# Nanobody variants against a putative phosphate transport regulator

The target is a putative phosphate transport regulator from Thermotogota.

Target sequence: MPRLIDKLFPKESPLRLLKEHADLVLKASSYLPEALELYFEGDLKKITVMSKEVEELERQADDIKARIRASYMKLKFVYFEKSDLMTILHKADSVIDGVDDVLKILQMNSVEGLEKTDIPKNFISLGEDSFKSVQLMHDLIKTLLDIVESSFAPKEIGKEVKEIDELENYEFDTDVRSVELGKMLYAQKNRMNPVDILYLEKLTTTISDIADSAENVAEAILMVIKS

Starting nanobody, numbered sequentially along its chain: EVQLVESGGGLVQPGGSLRLSCAASGFTLNDNDYIGWVRRAPGKGEELVARIQIFQDRTSYADSVKGRFTISADISKNTAYLQMNSLRVEDTAVYYCAKSTRLLMRRNIDADYWGQGTLVTVSS

Backbone model:
Amino acid sequence: MPRLIDKLFPKESPLRLLKEHADLVLKASSYLPEALELYFEGDLKKITVMSKEVEELERQADDIKARIRASYMKLKFVYFEKSDLMTILHKADSVIDGVDDVLKILQMNSVEGLEKTDIPKNFISLGEDSFKSVQLMHDLIKTLLDIVESSFAPKEIGKEVKEIDELENYEFDTDVRSVELGKMLYAQKNRMNPVDILYLEKLTTTISDIADSAENVAEAILMVIKS
Amino acid sequence: EVQLVESGGGLVQPGGSLRLSCAASGFTLNDNDYIGWVRRAPGKGEELVARIQIFQDRTSYADSVKGRFTISADISKNTAYLQMNSLRVEDTAVYYCAKSTRLLMRRNIDADYWGQGTLVTVSS
Repeated sequence: MPRLIDKLFPKESPLRLLKEHADLVLKASSYLPEALELYFEGDLKKITVMSKEVEELERQADDIKARIRASYMKLKFVYFEKSDLMTILHKADSVIDGVDDVLKILQMNSVEGLEKTDIPKNFISLGEDSFKSVQLMHDLIKTLLDIVESSFAPKEIGKEVKEIDELENYEFDTDVRSVELGKMLYAQKNRMNPVDILYLEKLTTTISDIADSAENVAEAILMVIKS
Repeated sequence: EVQLVESGGGLVQPGGSLRLSCAASGFTLNDNDYIGWVRRAPGKGEELVARIQIFQDRTSYADSVKGRFTISADISKNTAYLQMNSLRVEDTAVYYCAKSTRLLMRRNIDADYWGQGTLVTVSS
């Protein structure tokens, strides 16, 4: 008969697989700032390469999702419900979907005449903000493993709550910067094709939605540790 | 007490090689950092010659140095390196190490910390 510890922490445990999924999400999101830099430099070839790499990471993430679903049929969670795990996984998966969407949007349209503005710099900064939110989300998932392994030690729960607060504050600041970028875009309304303004506004919201998705993971984790 | 200290500059003949080092002190390099080498030649602006994202070991080079320069980082030694091969007279510059938690952009280079610089002179 397998021991309880072997059921909770086998090599293929659902929580360890959740961490592997988060590793792929983090790797994909790390392309955001550089992809945006390349876009405003006009290097579509390198963006196409990055997009294919993210698609492969998304396929690997899908494989891990399938393994998590299969493995929870064999394991019993002592500390929280299987539906809580699947909620966290679903919200984390929305993050990599958002990264893939950004890279695809970057390939749809070329916008000229922005080099004399602060718009490229602010887009790259927004991408970095979203990447930082995903780094913080990744930390939360690591600490969730530590919480379970310590049988919900108060020290580990306290660390997780602090990290959740950090992510929520960072996402709020990201939203403020997103509004500021929107103002920069509309300031170009007399110089720029309206279709290009709409395109760049969609890019702005697609990037900032990645940070929102990372915060949704934080909210799902908070619901688990508060119970 | 937080500083980046460059070393390894000097005089070298065209076609020669140098290895620059950038030692961090007062803080620890980590996976979330970008490290870059920025050069300033006499009468010219700043150029980001090489950049590494430590987390993914992902590197980027200016076209002027691609294939000749290699950037690396060793977190265990708290040090970054720039290997410069096949040096040319136009590589003569003061080379600065830069560290940032955000992307070191090729345009509008902005870093959290800068070193003092080390002079590289490529001359017959």

All structures and binding effects described here are computed predictions, and none has been measured.

## 1. What does D110T do in the binder's CDR3?

The swap is predicted to be tolerated, and the starting design stays in place. Neither aspartate nor threonine keeps up a contact with the target, which probably explains why removing the charge matters so little.

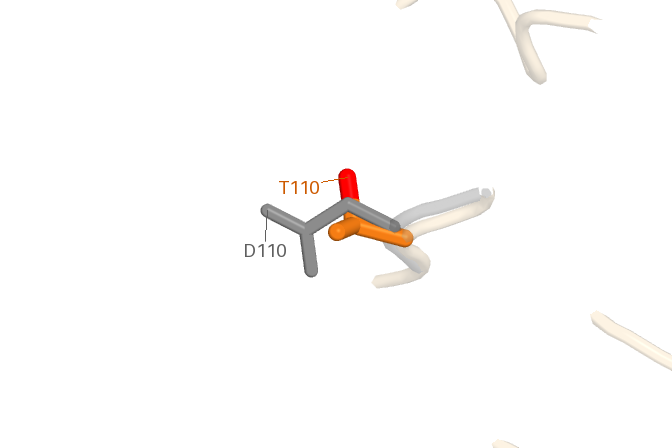
D110T, with the old side chain gray and the new one orange; target residues, blue in close-ups, are too distant to appear here. Here and below, any dashes link polar atoms that lie close in one sampled model; the text counts only contacts that most of the models share.

## 2. How does R58E fare in CDR2?

It comes out far behind in the prediction and is dropped. R58 hydrogen-bonds to the side chain and backbone of target S30, rests against Y31 and forms a salt bridge with E34. With glutamate, the binder has no reliable placement. The likely cause is the loss of that network, together with a negative charge facing target E34.

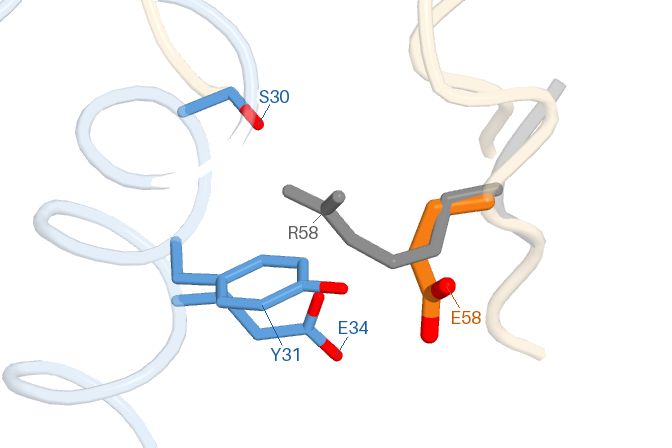
R58E beside target S30, Y31 and E34.

## 3. What follows from Q56W in CDR2?

This swap is predicted to be advantageous and gives the best design so far. Glutamine touches only target K27, whereas tryptophan spreads across L26, K27 and S30. Its broad ring plausibly covers enough extra helix surface to compensate for binder F55 losing contact with target L26.

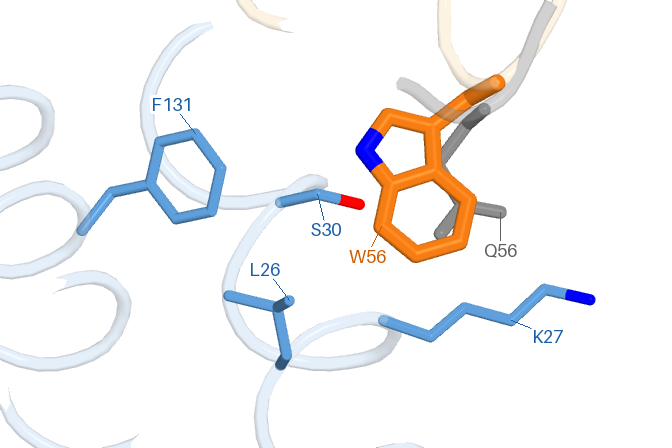
Q56W with target L26, K27, S30 and F131.

## 4. What happens with R106E in CDR3?

The prediction puts it far behind, so arginine stays. R106 forms salt bridges with target E37 and E41, and its backbone hydrogen-bonds to E37. The glutamate variant cannot be positioned with confidence, probably because attraction to this acidic patch turns into repulsion.

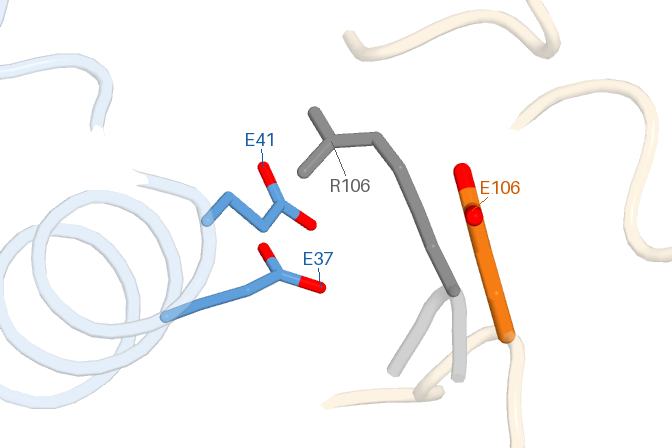
R106E near target E37 and E41.

## 5. What is the effect of L104I in CDR3?

L104I is predicted to be severely damaging and is set aside. Leucine only grazes target E37, yet isoleucine leaves the complex without a dependable arrangement. The contacts do not explain this. Isoleucine branches closer to the backbone, so it may disturb the shape of the loop.

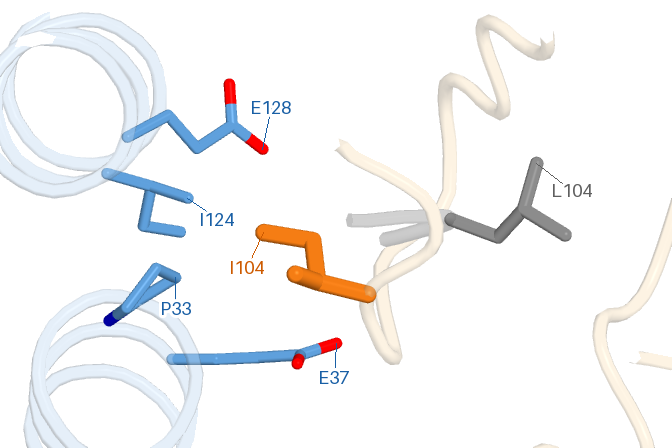
L104I among target P33, E37, I124 and E128.

## 6. How do I54L, F55L and W56Q fare together in CDR2?

They come out ahead in the prediction, and all are carried forward in the new best design so far. L55 lies against target L26 and K27, where F55 had no lasting contact. The restored Q56 gives up tryptophan's contact with target L26, but touches K27 and Y31 and hydrogen-bonds to S30. Position 54 has no persistent contact before or after.

Elsewhere, binder N32 meets target Q135, and binder Y34 rests against and hydrogen-bonds to target E34, while binder R51 loses its salt bridge to that glutamate. Smaller side chains may let the loop settle better against the helix, though no single swap can take the credit.

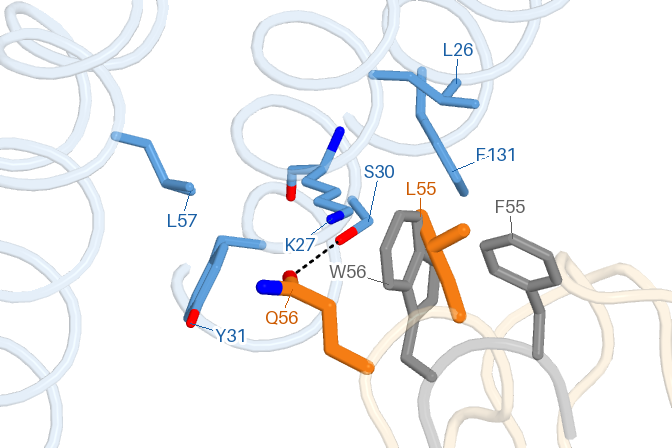
W56Q and F55L with target L26, K27, S30, Y31 and F131.

## 7. What does L104I do alongside the changed CDR2?

Again it falls far behind in the prediction, and leucine is kept. L104 still only brushes target E37, and the variant again lacks a credible binding position. The repeat suggests a role in shaping CDR3 that holds with either version of CDR2.

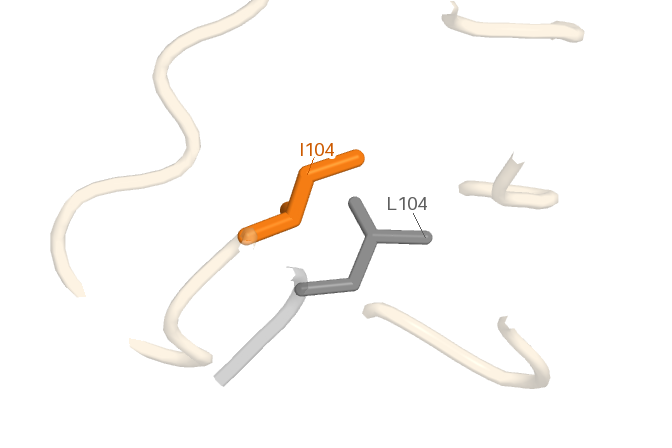
L104I, with no target residue near enough to be drawn.

## 8. What follows from Y34R in CDR1?

The swap is predicted to be strongly damaging and is not kept. Binder Y34 lies against target E34 and hydrogen-bonds to it, while the arginine variant yields no trustworthy complex. A positive charge might seem suited to glutamate, but the shape and hydroxyl placement of tyrosine appear to matter more.

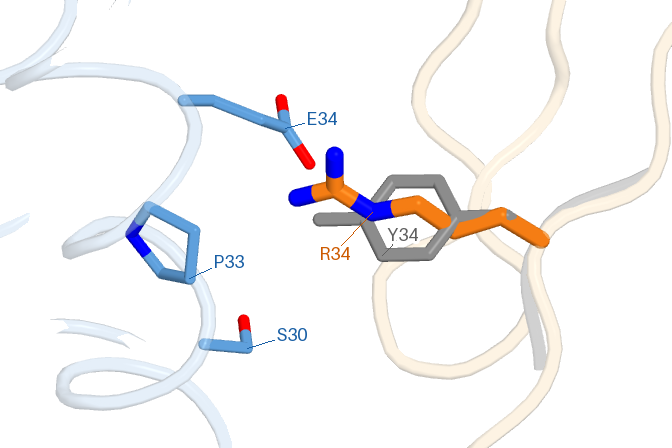
Y34R, laid onto the earlier design's pose, near target S30, P33 and E34.

## 9. What happens with R102Y, L103I and M105L in CDR3?

This set comes out far behind in the prediction and is dropped. Y102 stays against target E128 and hydrogen-bonds to Y170, but loses arginine's salt bridges to E128 and D129. I103 keeps the backbone hydrogen bond to target E128 and the contacts with P33 and E34, while its packing moves from E37 to E128. L105 touches target E37 as well as I124.

Binder R106 also loses its backbone hydrogen bond to target E37, and binder Y34 no longer leans on target E34. Lost charge pairing and altered loop seating may both contribute, and this step cannot separate them.

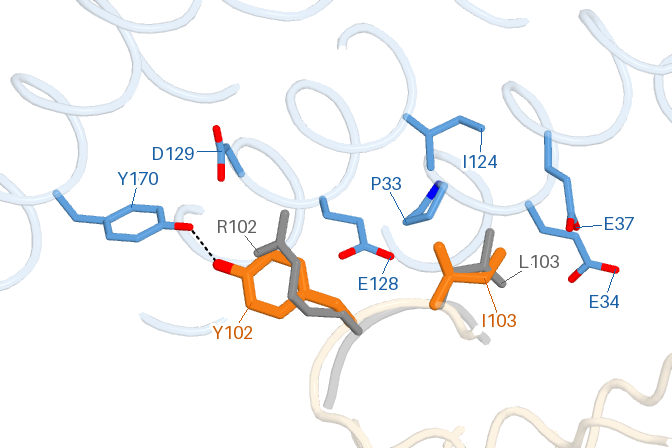
L103I and R102Y with target P33, E34, E37, E128, D129 and Y170.

## 10. What is the combined effect of N32R, L55A and R106G?

These swaps, one in each CDR, are predicted to be highly damaging, and none is retained. Beforehand, N32 touches target F131 and Q135, L55 covers target L26 and K27, and R106 pairs with target E37 and E41. Afterwards, the binder's placement is uncertain. Alanine offers less nonpolar surface, glycine removes a charge and arginine adds bulk, so any of them could be responsible.

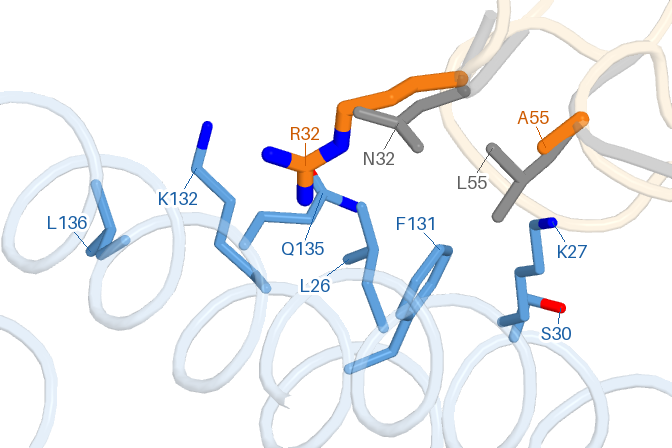
N32R and L55A, laid onto the earlier design's pose, near target L26, K27, F131 and Q135.

## 11. How do R102L, L103I and L104F fare in CDR3?

The prediction places them far behind the best design so far, which stands. The binder shifts on the target. Position 102 leaves target E128 and D129 for K121, position 103 moves from target P33, E34 and E37 to K121 and I124, and F104 finds no stable partner. Binder Y34 trades target E34 for a hydrogen bond to E128, and binder N32 leaves target Q135. A more hydrophobic loop may suit this acidic surface poorly, though the blame cannot be divided among the swaps.

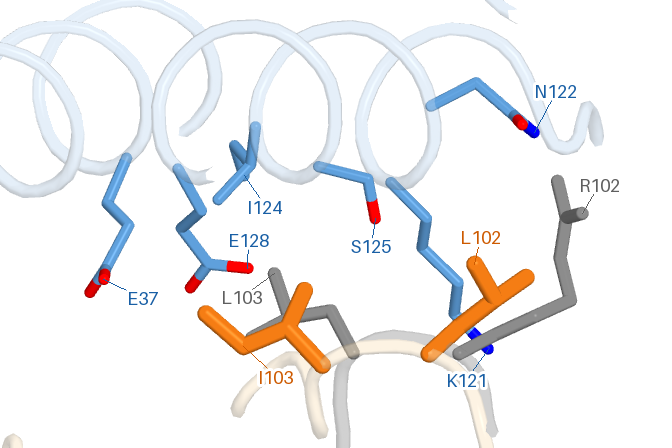
L103I and R102L, with the old binder laid onto the new pose, near target E37, K121, I124 and E128.

## 12. What does Y34H do in CDR1?

Histidine is predicted to be very damaging, so tyrosine remains. In place of tyrosine's packing and hydrogen bond with target E34, no convincing interface emerges. Histidine is also aromatic and polar, but it is shorter. Taken with Y34R, this suggests that the position depends on tyrosine's particular geometry.

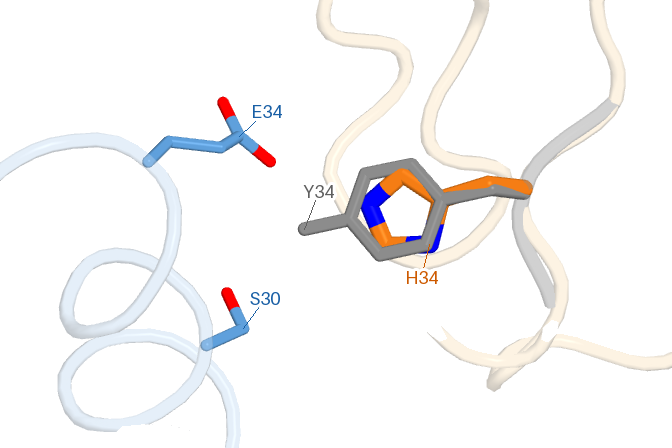
Y34H, laid onto the earlier design's pose, beside target S30 and E34.

## 13. What follows from L55I and Q56E in CDR2 with R102Y in CDR3?

The combination comes out about level in the prediction and is not adopted. I55 keeps target L26 but exchanges K27 for Q135, and E56 retains only target K27. Y102 replaces arginine's salt bridges with packing along target S125, E128 and D129 and a hydrogen bond to D129. Binder Y34 moves from target E34 to E128, while binder N32 trades target Q135 for a backbone hydrogen bond to K132.

The gains seem to balance the losses. R102Y also appears in step 9, so its effect may depend on the accompanying swaps, or those swaps may have caused the earlier drop.

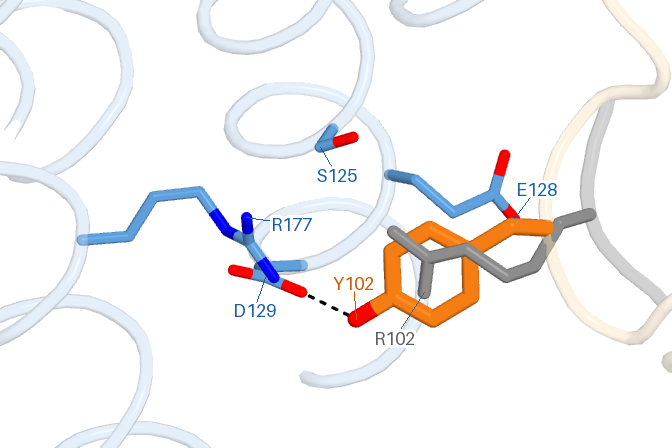
R102Y with target S125, E128, D129 and R177.

## 14. What is the effect of R58K in CDR2?

Lysine comes out far behind in the prediction and is rejected. It holds none of arginine's contacts with target S30, Y31 and E34. The binder shifts, separating its Y34 from target E34 and its L55 from target K27. Positive charge alone appears insufficient, probably because lysine lacks arginine's flat group of hydrogen-bond donors.

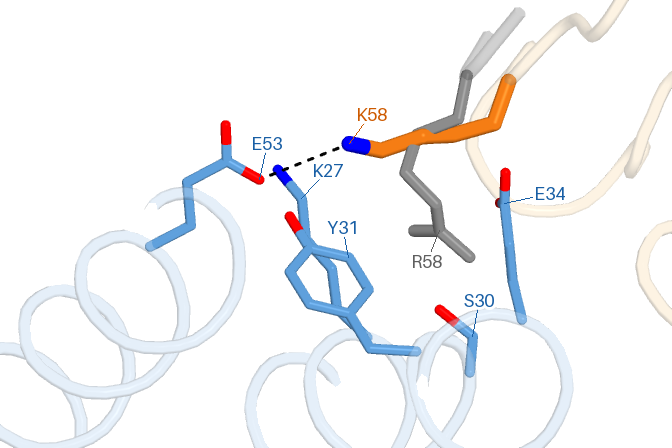
R58K with target K27, S30, Y31, E34 and E53.

## The overall best design

The design from step 6 ranks highest, far ahead of the start in the prediction, with a moderately confident interface. Since position 56 returns to glutamine, it differs from the start only by I54L and F55L.

Final sequence: EVQLVESGGGLVQPGGSLRLSCAASGFTLNDNDYIGWVRRAPGKGEELVARIQLLQDRTSYADSVKGRFTISADISKNTAYLQMNSLRVEDTAVYYCAKSTRLLMRRNIDADYWGQGTLVTVSS

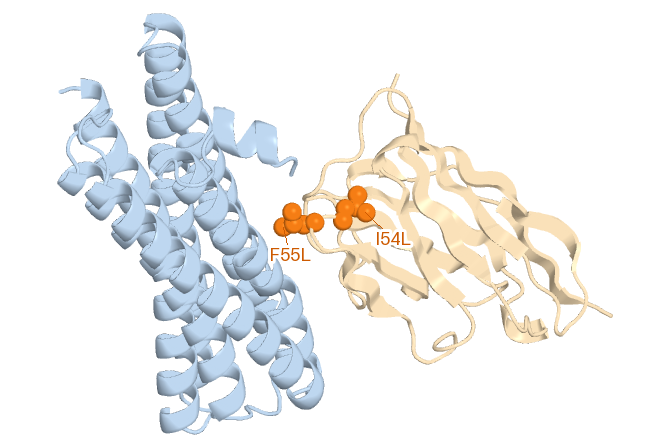
The whole final complex, with the target pale blue, the binder pale orange and the side chains that differ from the start as orange spheres.

## What this target wants from a binder

The predictions favor arginines facing the target's acidic helices: binder R58 at target S30 and E34, and binder R106 at target E37 and E41. Binder R102 pairs with target E128 and D129, although tyrosine is tolerated there in one combination.

Around these charges, they favor tyrosine at binder position 34 and leucines at 54 and 55 as a pair, with L55 against target L26 and K27. Glutamine at 56 suits that pair, while tryptophan does better than glutamine beside the original I54 and F55. In CDR3, leucine is favored at 104 despite its scant contact. L103 and M105 supply nonpolar packing, though neither is varied alone.

The changes predicted to be worth avoiding are charge reversal at binder position 58 or 106, arginine at 34, and the seemingly mild swaps R58K, Y34H and L104I.